The target, flagellar motor switch protein FliN from Alphaproteobacteria: MNSKAIHDVEVEISVVLGKATMPIHQLLKMGRGAVIELDTFVEDPAMVLANNRIIAKGEIVIVDDHVAVSILETVDVNNGPEG

The starting design, a 74-residue minibinder: GRSRLKLEFLRNPEDLPNSPVSINPQVLRVNPDGTAEIQITIELRRRARDPADLRRLEFSAEEIGARVIPEEDQ

The predicted pose of the binder on its target:
Amino acid sequence: MNSKAIHDVEVEISVVLGKATMPIHQLLKMGRGAVIELDTFVEDPAMVLANNRIIAKGEIVIVDDHVAVSILETVDVNNGPEG
Amino acid sequence: GRSRLKLEFLRNPEDLPNSPVSINPQVLRVNPDGTAEIQITIELRRRARDPADLRRLEFSAEEIGARVIPEEDQ
């Protein structure tokens, strides 16, 4: 196959779930079985970054052992008058 | 009143994943009082052939190595 028409752009996506503050000794114990509480409430919007830049806000939905993020709106970084 | 997010790690963070998706605790700063602020993200590499695929992301706990739990433990 000699077709090279498909060019995939690899994008690093990060969905920010939240932040936590803890003693450093607790941080060293973060592994299998560790439980941490985040400063985020379930209904808070999740920030979505692409290549370390905020591109959108998402809504977190948790169903069973799955977490879904539905993109609610995009963030326009440098593009227009905002009324 | 409200439900906070909790995170339960299902595997050690240093394990080498074969998954293109992982959960990543990142230290943002270390405070003078001996605490650290960390940010928890779900990180994935996605081929962006189809921008519509970026409008909805879904992850299993096994896939990311952690379970995201609402705080409704009564």

The site was largely exposed strand edges. Binder residues 3–9 made backbone hydrogen bonds along target G33–V42, residues 34–48 along target V9–I24, and residues 55–61 along target D65–I71. All structures and binding changes here were computed, not observed experimentally. Each round edited the baseline, meaning the best design so far. Residues are the binder's unless labelled as target.

## Round 1: R2→V/K6→E/V30→M

R2 contacted target F41, K6 lay against target V35 and E37, and V30 grazed target I24. The edits were predicted to be tolerated, leaving the baseline unchanged. M30 packed against target I24, while E6 sat near the like-charged target E37, so small effects may have cancelled.

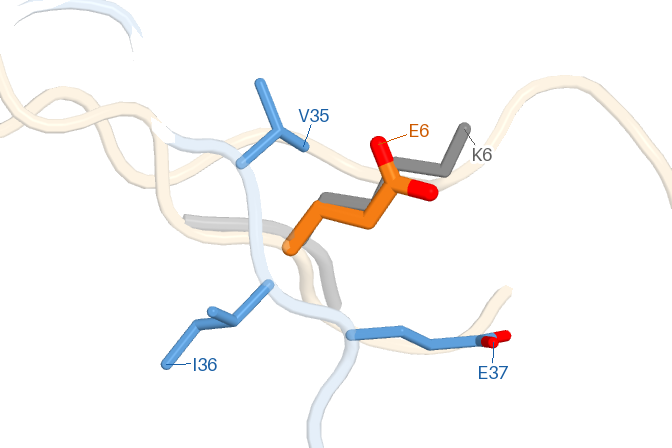
K6→E, with the old side chain gray, the new one orange, and target V35, I36 and E37 blue. Each close-up shows one of several predicted models, with close polar atoms joined by dashes; a bond that most other predictions lack is treated as absent in the text.

## Round 2: R2→P/R4→E/F9→Y

Both arginines touched target F41, and F9 rested on target M30, A34 and I36. The variant came out level in the prediction and was not kept. P2 and E4 still reached target F41, and Y9 traded packing on target A34 for G31.

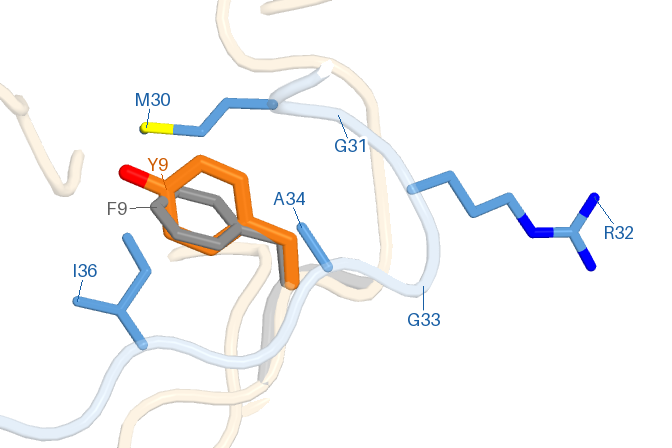
F9→Y beside target M30–A34 and I36.

## Round 3: L7→I/R49→S

L7 paired with the backbone of target I36, and R49 formed a salt bridge with target D8. This design was predicted to bind more tightly and became the baseline. I7 added packing against target L38, S49 hydrogen-bonded to target D8, and R4 gained a salt bridge to target E37. The extra packing may have helped, but neither edit was tested alone.

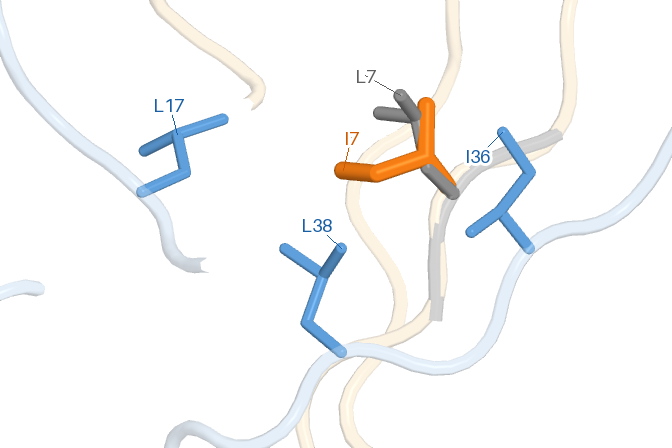
L7→I among target L17, I36 and L38.

## Round 4: S3→K/I7→L/I40→V

S3 bonded to the backbone of target V42, and both isoleucines touched target L38. Predicted binding was about the same, so the baseline stood. Those contacts all survived, suggesting that isoleucine itself was not required at either position.

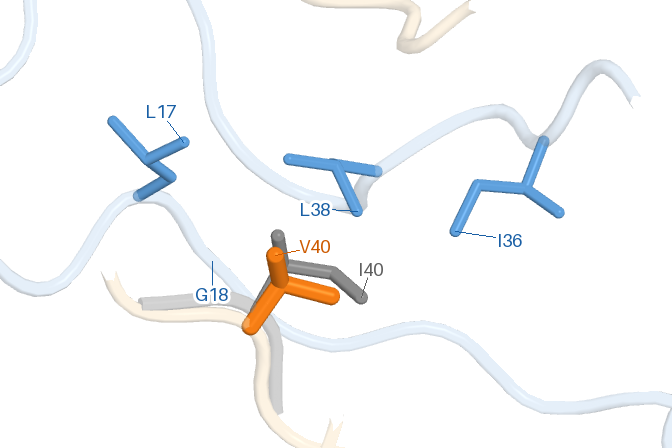
I40→V near target L17, G18, I36 and L38.

## Round 5: R46→V/R56→W/A61→I

R46 touched target I13, R56 hydrogen-bonded to target S70, and A61 sat against target D65. The combination was predicted to be damaging. W56 replaced its hydrogen bond with packing on target V61, A68 and S70, and V46 lost target I13. Salt bridges to target D8 and E37 also disappeared, leaving several possible causes.

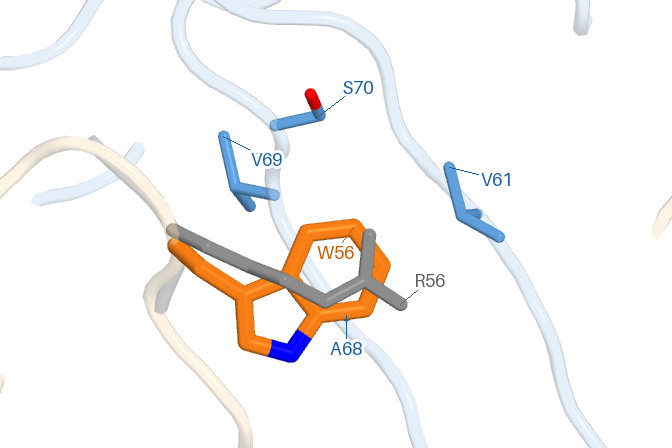
R56→W against target V61 and A68–S70.

## Round 6: T35→Y/Q39→E

T35 lay on target M22 and P23, and Q39 on target V16 and K19. The pair was expected neither to help nor to hurt, and was dropped. Y35 also reached target T21, while E39 formed no salt bridge with target K19 despite their opposite charges.

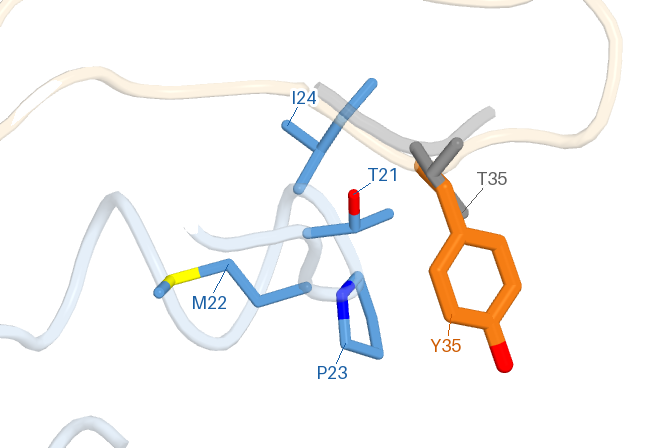
T35→Y alongside target T21–I24.

## Round 7: E8→N/E37→D

E8 contacted target V35, and binder E37 only brushed target A20 and T21. The prediction was essentially unchanged, as was the baseline. N8 kept its contact, and D37 gained a hydrogen bond to target T21, perhaps worth little in competition with water.

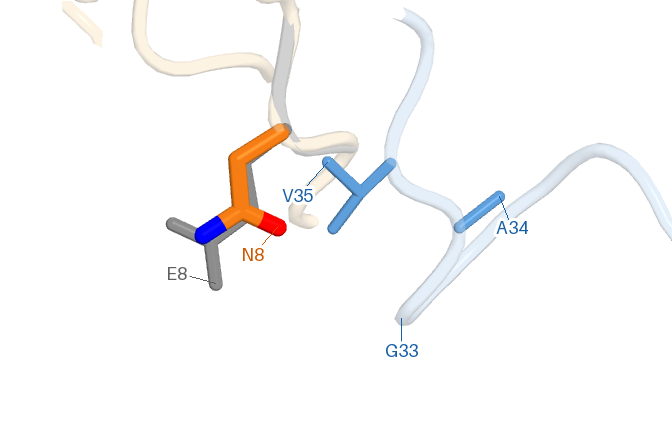
E8→N next to target G33–V35.

## Round 8: L44→D/E58→I/S60→Y

L44 paired with target I13, E58 touched target H66 and A68, and S60 also met that histidine. The edits were predicted to be tolerated but were not adopted. I58 lost target A68 and Y60 gained target D65. D44 preserved the pairing, plausibly because it ran through the backbone.

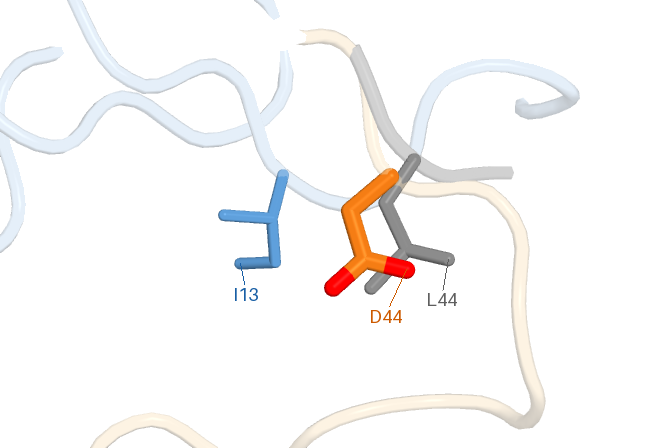
L44→D opposite target I13.

## Round 9: S3→T/I7→V

S3 bonded to target V42, and I7 leaned on target L38. The variant roughly tied in the prediction, and the baseline stayed. T3 added packing on target V42, and the shorter V7 still reached target L38, apparently well enough.

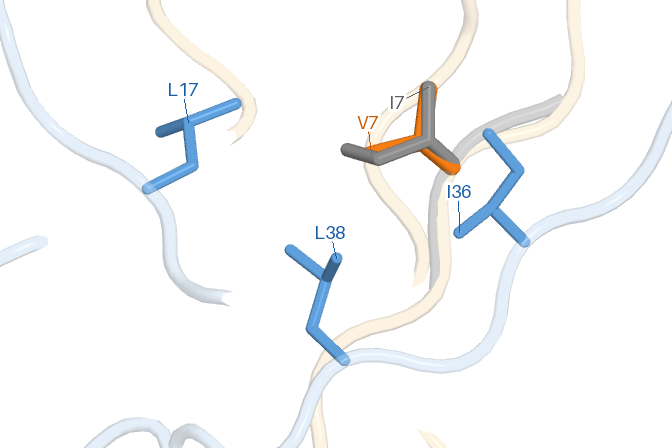
I7→V with target L17, I36 and L38.

## Round 10: S3→F/L5→R/L44→A

L5 packed against target L38, T40 and V42, while S3 and L44 made backbone bonds to target V42 and I13, respectively. The set was predicted to be advantageous and became the baseline.

F3 and A44 simply kept those bonds. R5 retained backbone pairing with target L38 and T40, and added hydrogen bonds to target T40 and the backbones of target L17, F41, V42 and D44. Arginine can pack with its long stem while its tip donates to several carbonyls, a likely source of the gain, though three edits arrived together.

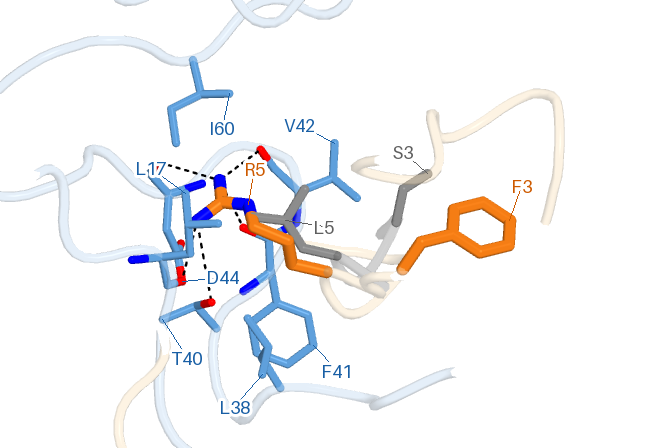
L5→R and S3→F around target L17, L38, T40–V42 and D44.

## Round 11: I38→V/Q39→E/R46→L

I38 touched target A20, M22 and L27, Q39 touched target V16 and K19, and R46 paired with target V11. Predicted binding held steady, and nothing was carried forward. V38 lost target M22 while L46 gained target I13, possibly an even trade.

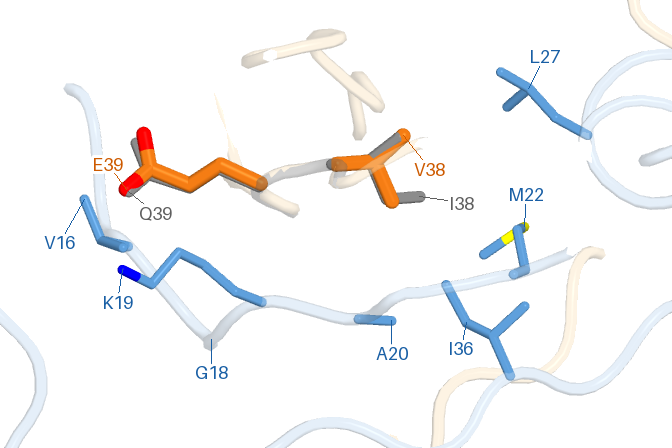
I38→V and Q39→E near target V16, K19, A20, M22 and L27.

## Round 12: F9→W/A61→T/E71→T

F9 sat on target M30, A34 and I36, A61 met target D65, and E71 skimmed target V42. This variant was predicted to bind more weakly. Each new residue gained a contact, but R2 lost its salt bridge to target E43 and P70 lost target I62. The contacts did not single out a cause.

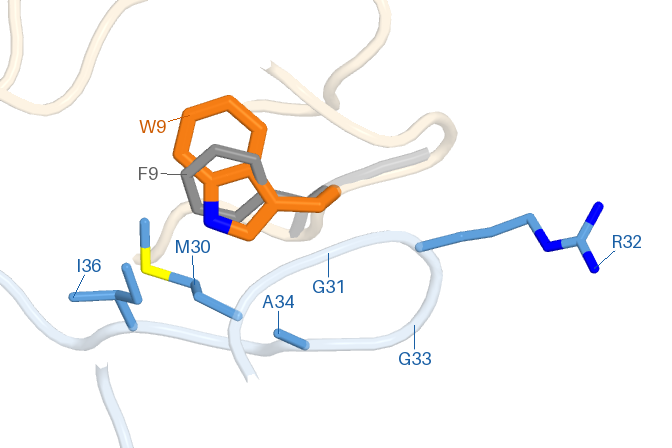
F9→W against target M30–A34 and I36.

## Round 13: N12→P/P25→F

N12 hydrogen-bonded to the backbone of target R32, and P25 touched target M30. The edits were predicted to be neutral together and were left behind. P12 instead packed on target G31 and F25 on target L27, perhaps compensating for the lost contacts.

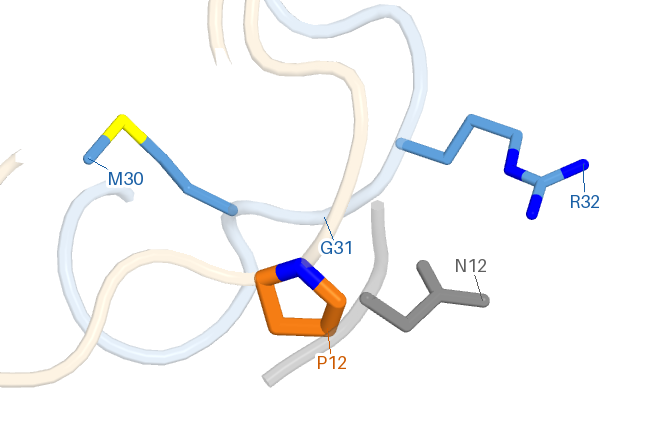
N12→P beside target M30–R32.

## Round 14: N31→S/Q39→I

N31 hardly reached target T21, and Q39 lay across target V16 and K19. The design came out even in the prediction, so the baseline remained. S31 had no stable contact and I39 kept both neighbours, suggesting that position 39 did not need a polar tip.

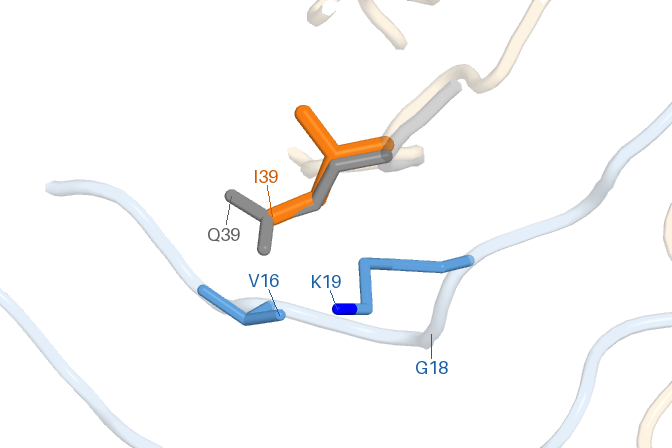
Q39→I over target V16, G18 and K19.

## Round 15: I40→V/E43→R/L57→P

I40 touched target L38, binder E43 sat near the like-charged target E12, and L57 paired with target V69. The changes were predicted to be tolerated, without displacing the baseline. R43 made a salt bridge with target E12, but R55 lost its backbone bond to target I71, which may have offset any benefit.

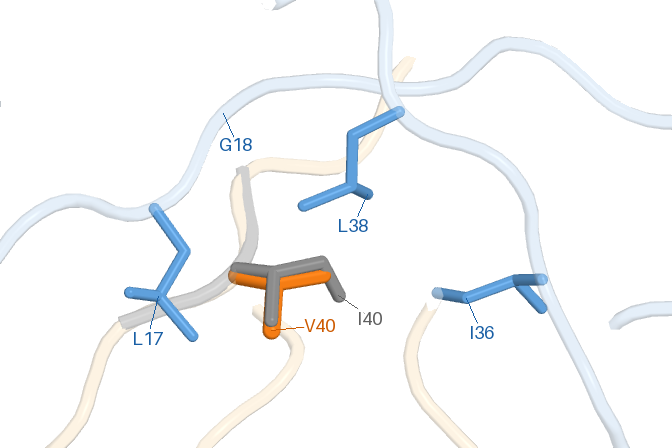
I40→V amid target L17, G18, I36 and L38.

## Round 16: R5→E/I7→V/E71→D

R5 held its hydrogen-bond network, I7 contacted target L38, and E71 grazed target V42. The edits were expected to hurt. E5 lost the four extra bonds to the target backbone, and D71 approached the like-charged target E43. Since V7 had been tolerated earlier, a likely cause was glutamate's inability to donate to carbonyls.

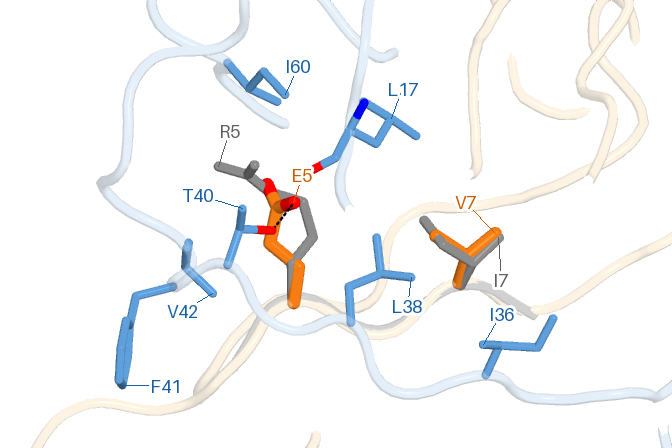
R5→E and I7→V near target L17, I36, L38 and T40–V42.

## Round 17: G1→P/R5→L/R11→K

G1 had no lasting contact, R5 bonded into the target loop around F41, and R11 brushed target G31 and R32. The variant came out behind in the prediction. L5 still packed but lacked arginine's extra hydrogen bonds. P1 and K11 stayed peripheral, making this the clearest hint that R5 mattered.

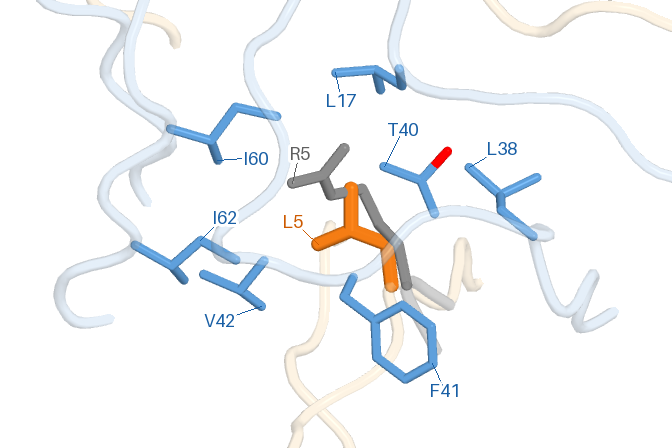
R5→L among target L17, L38, T40–V42, I60 and I62.

## Round 18: R5→E/E43→R/P51→I

R5 engaged the same loop, binder E43 lay near target E12, and P51 had no steady partner. Weaker binding was predicted. R43 bridged to target E12 and I51 packed on target V11 and I13, but these gains apparently could not replace the bonds lost with R5.

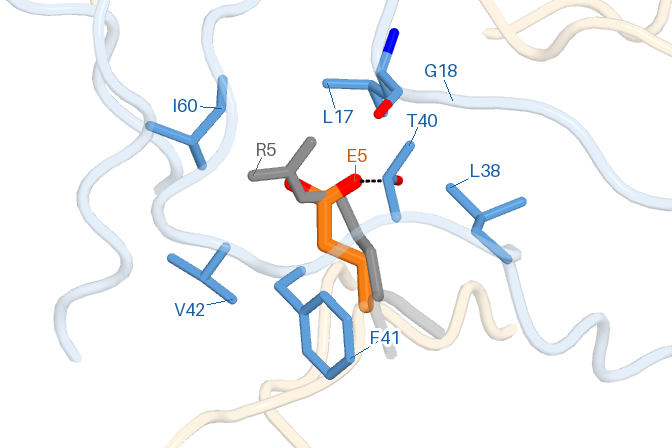
R5→E beside target L17, G18, L38 and T40–V42.

## Round 19: R4→Y/T35→W

R4 rested on target E37 and F41, and T35 on target M22 and P23. The pair was predicted to be damaging. Y4 merely grazed target L38, and neighbouring R5 lost a hydrogen bond to target T40. W35 added target T21, as the tolerated Y35 had, so position 4 seemed the likelier cause.

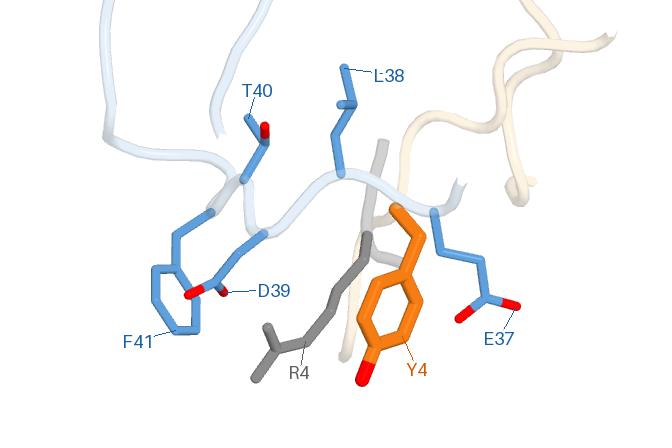
R4→Y along target E37–F41.

## The final design and what FliN wants

The best design in the predictions came from round 10 and carried S3→F/L5→R/L7→I/L44→A/R49→S: GRFRRKIEFLRNPEDLPNSPVSINPQVLRVNPDGTAEIQITIEARRRASDPADLRRLEFSAEEIGARVIPEEDQ

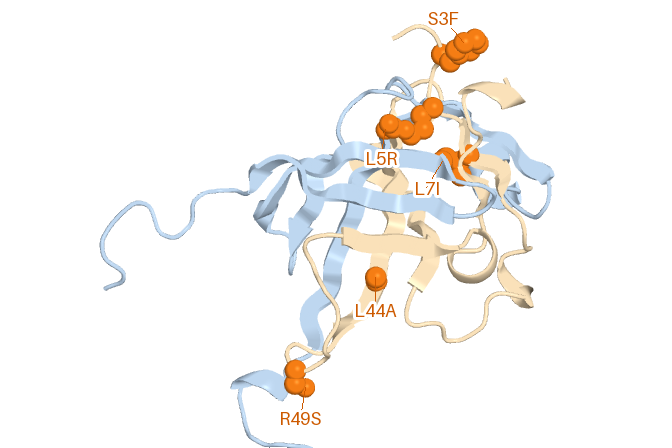
The final complex, with the target pale blue, the binder pale orange, and side chains changed from the start as orange spheres.

The predictions favored backbone pairing along all three target segments, backed by hydrophobic packing. That meant aliphatic residues at binder positions 7 and 40 against target L38, another at 38 against target A20 and L27, and phenylalanine or tyrosine at 9 against target M30 and I36.

The clearest preference was for arginine at position 5, donating hydrogen bonds to the backbones of target L17, F41, V42 and D44. Every variant that removed it fell behind, although each carried other edits. Position 4 appeared to need a side chain that stayed on target F41, and serine sufficed at 49 beside target D8. Positions 3, 39 and 44 accepted varied chemistry.

The predictions argued against leucine or glutamate at 5 and, less firmly, tyrosine at 4. Tryptophan at 9, 35 or 56 and β-branched residues at 61 appeared only in losing combinations, so they remained suspects. Extra packing or a new salt bridge elsewhere was often not enough to improve predicted binding.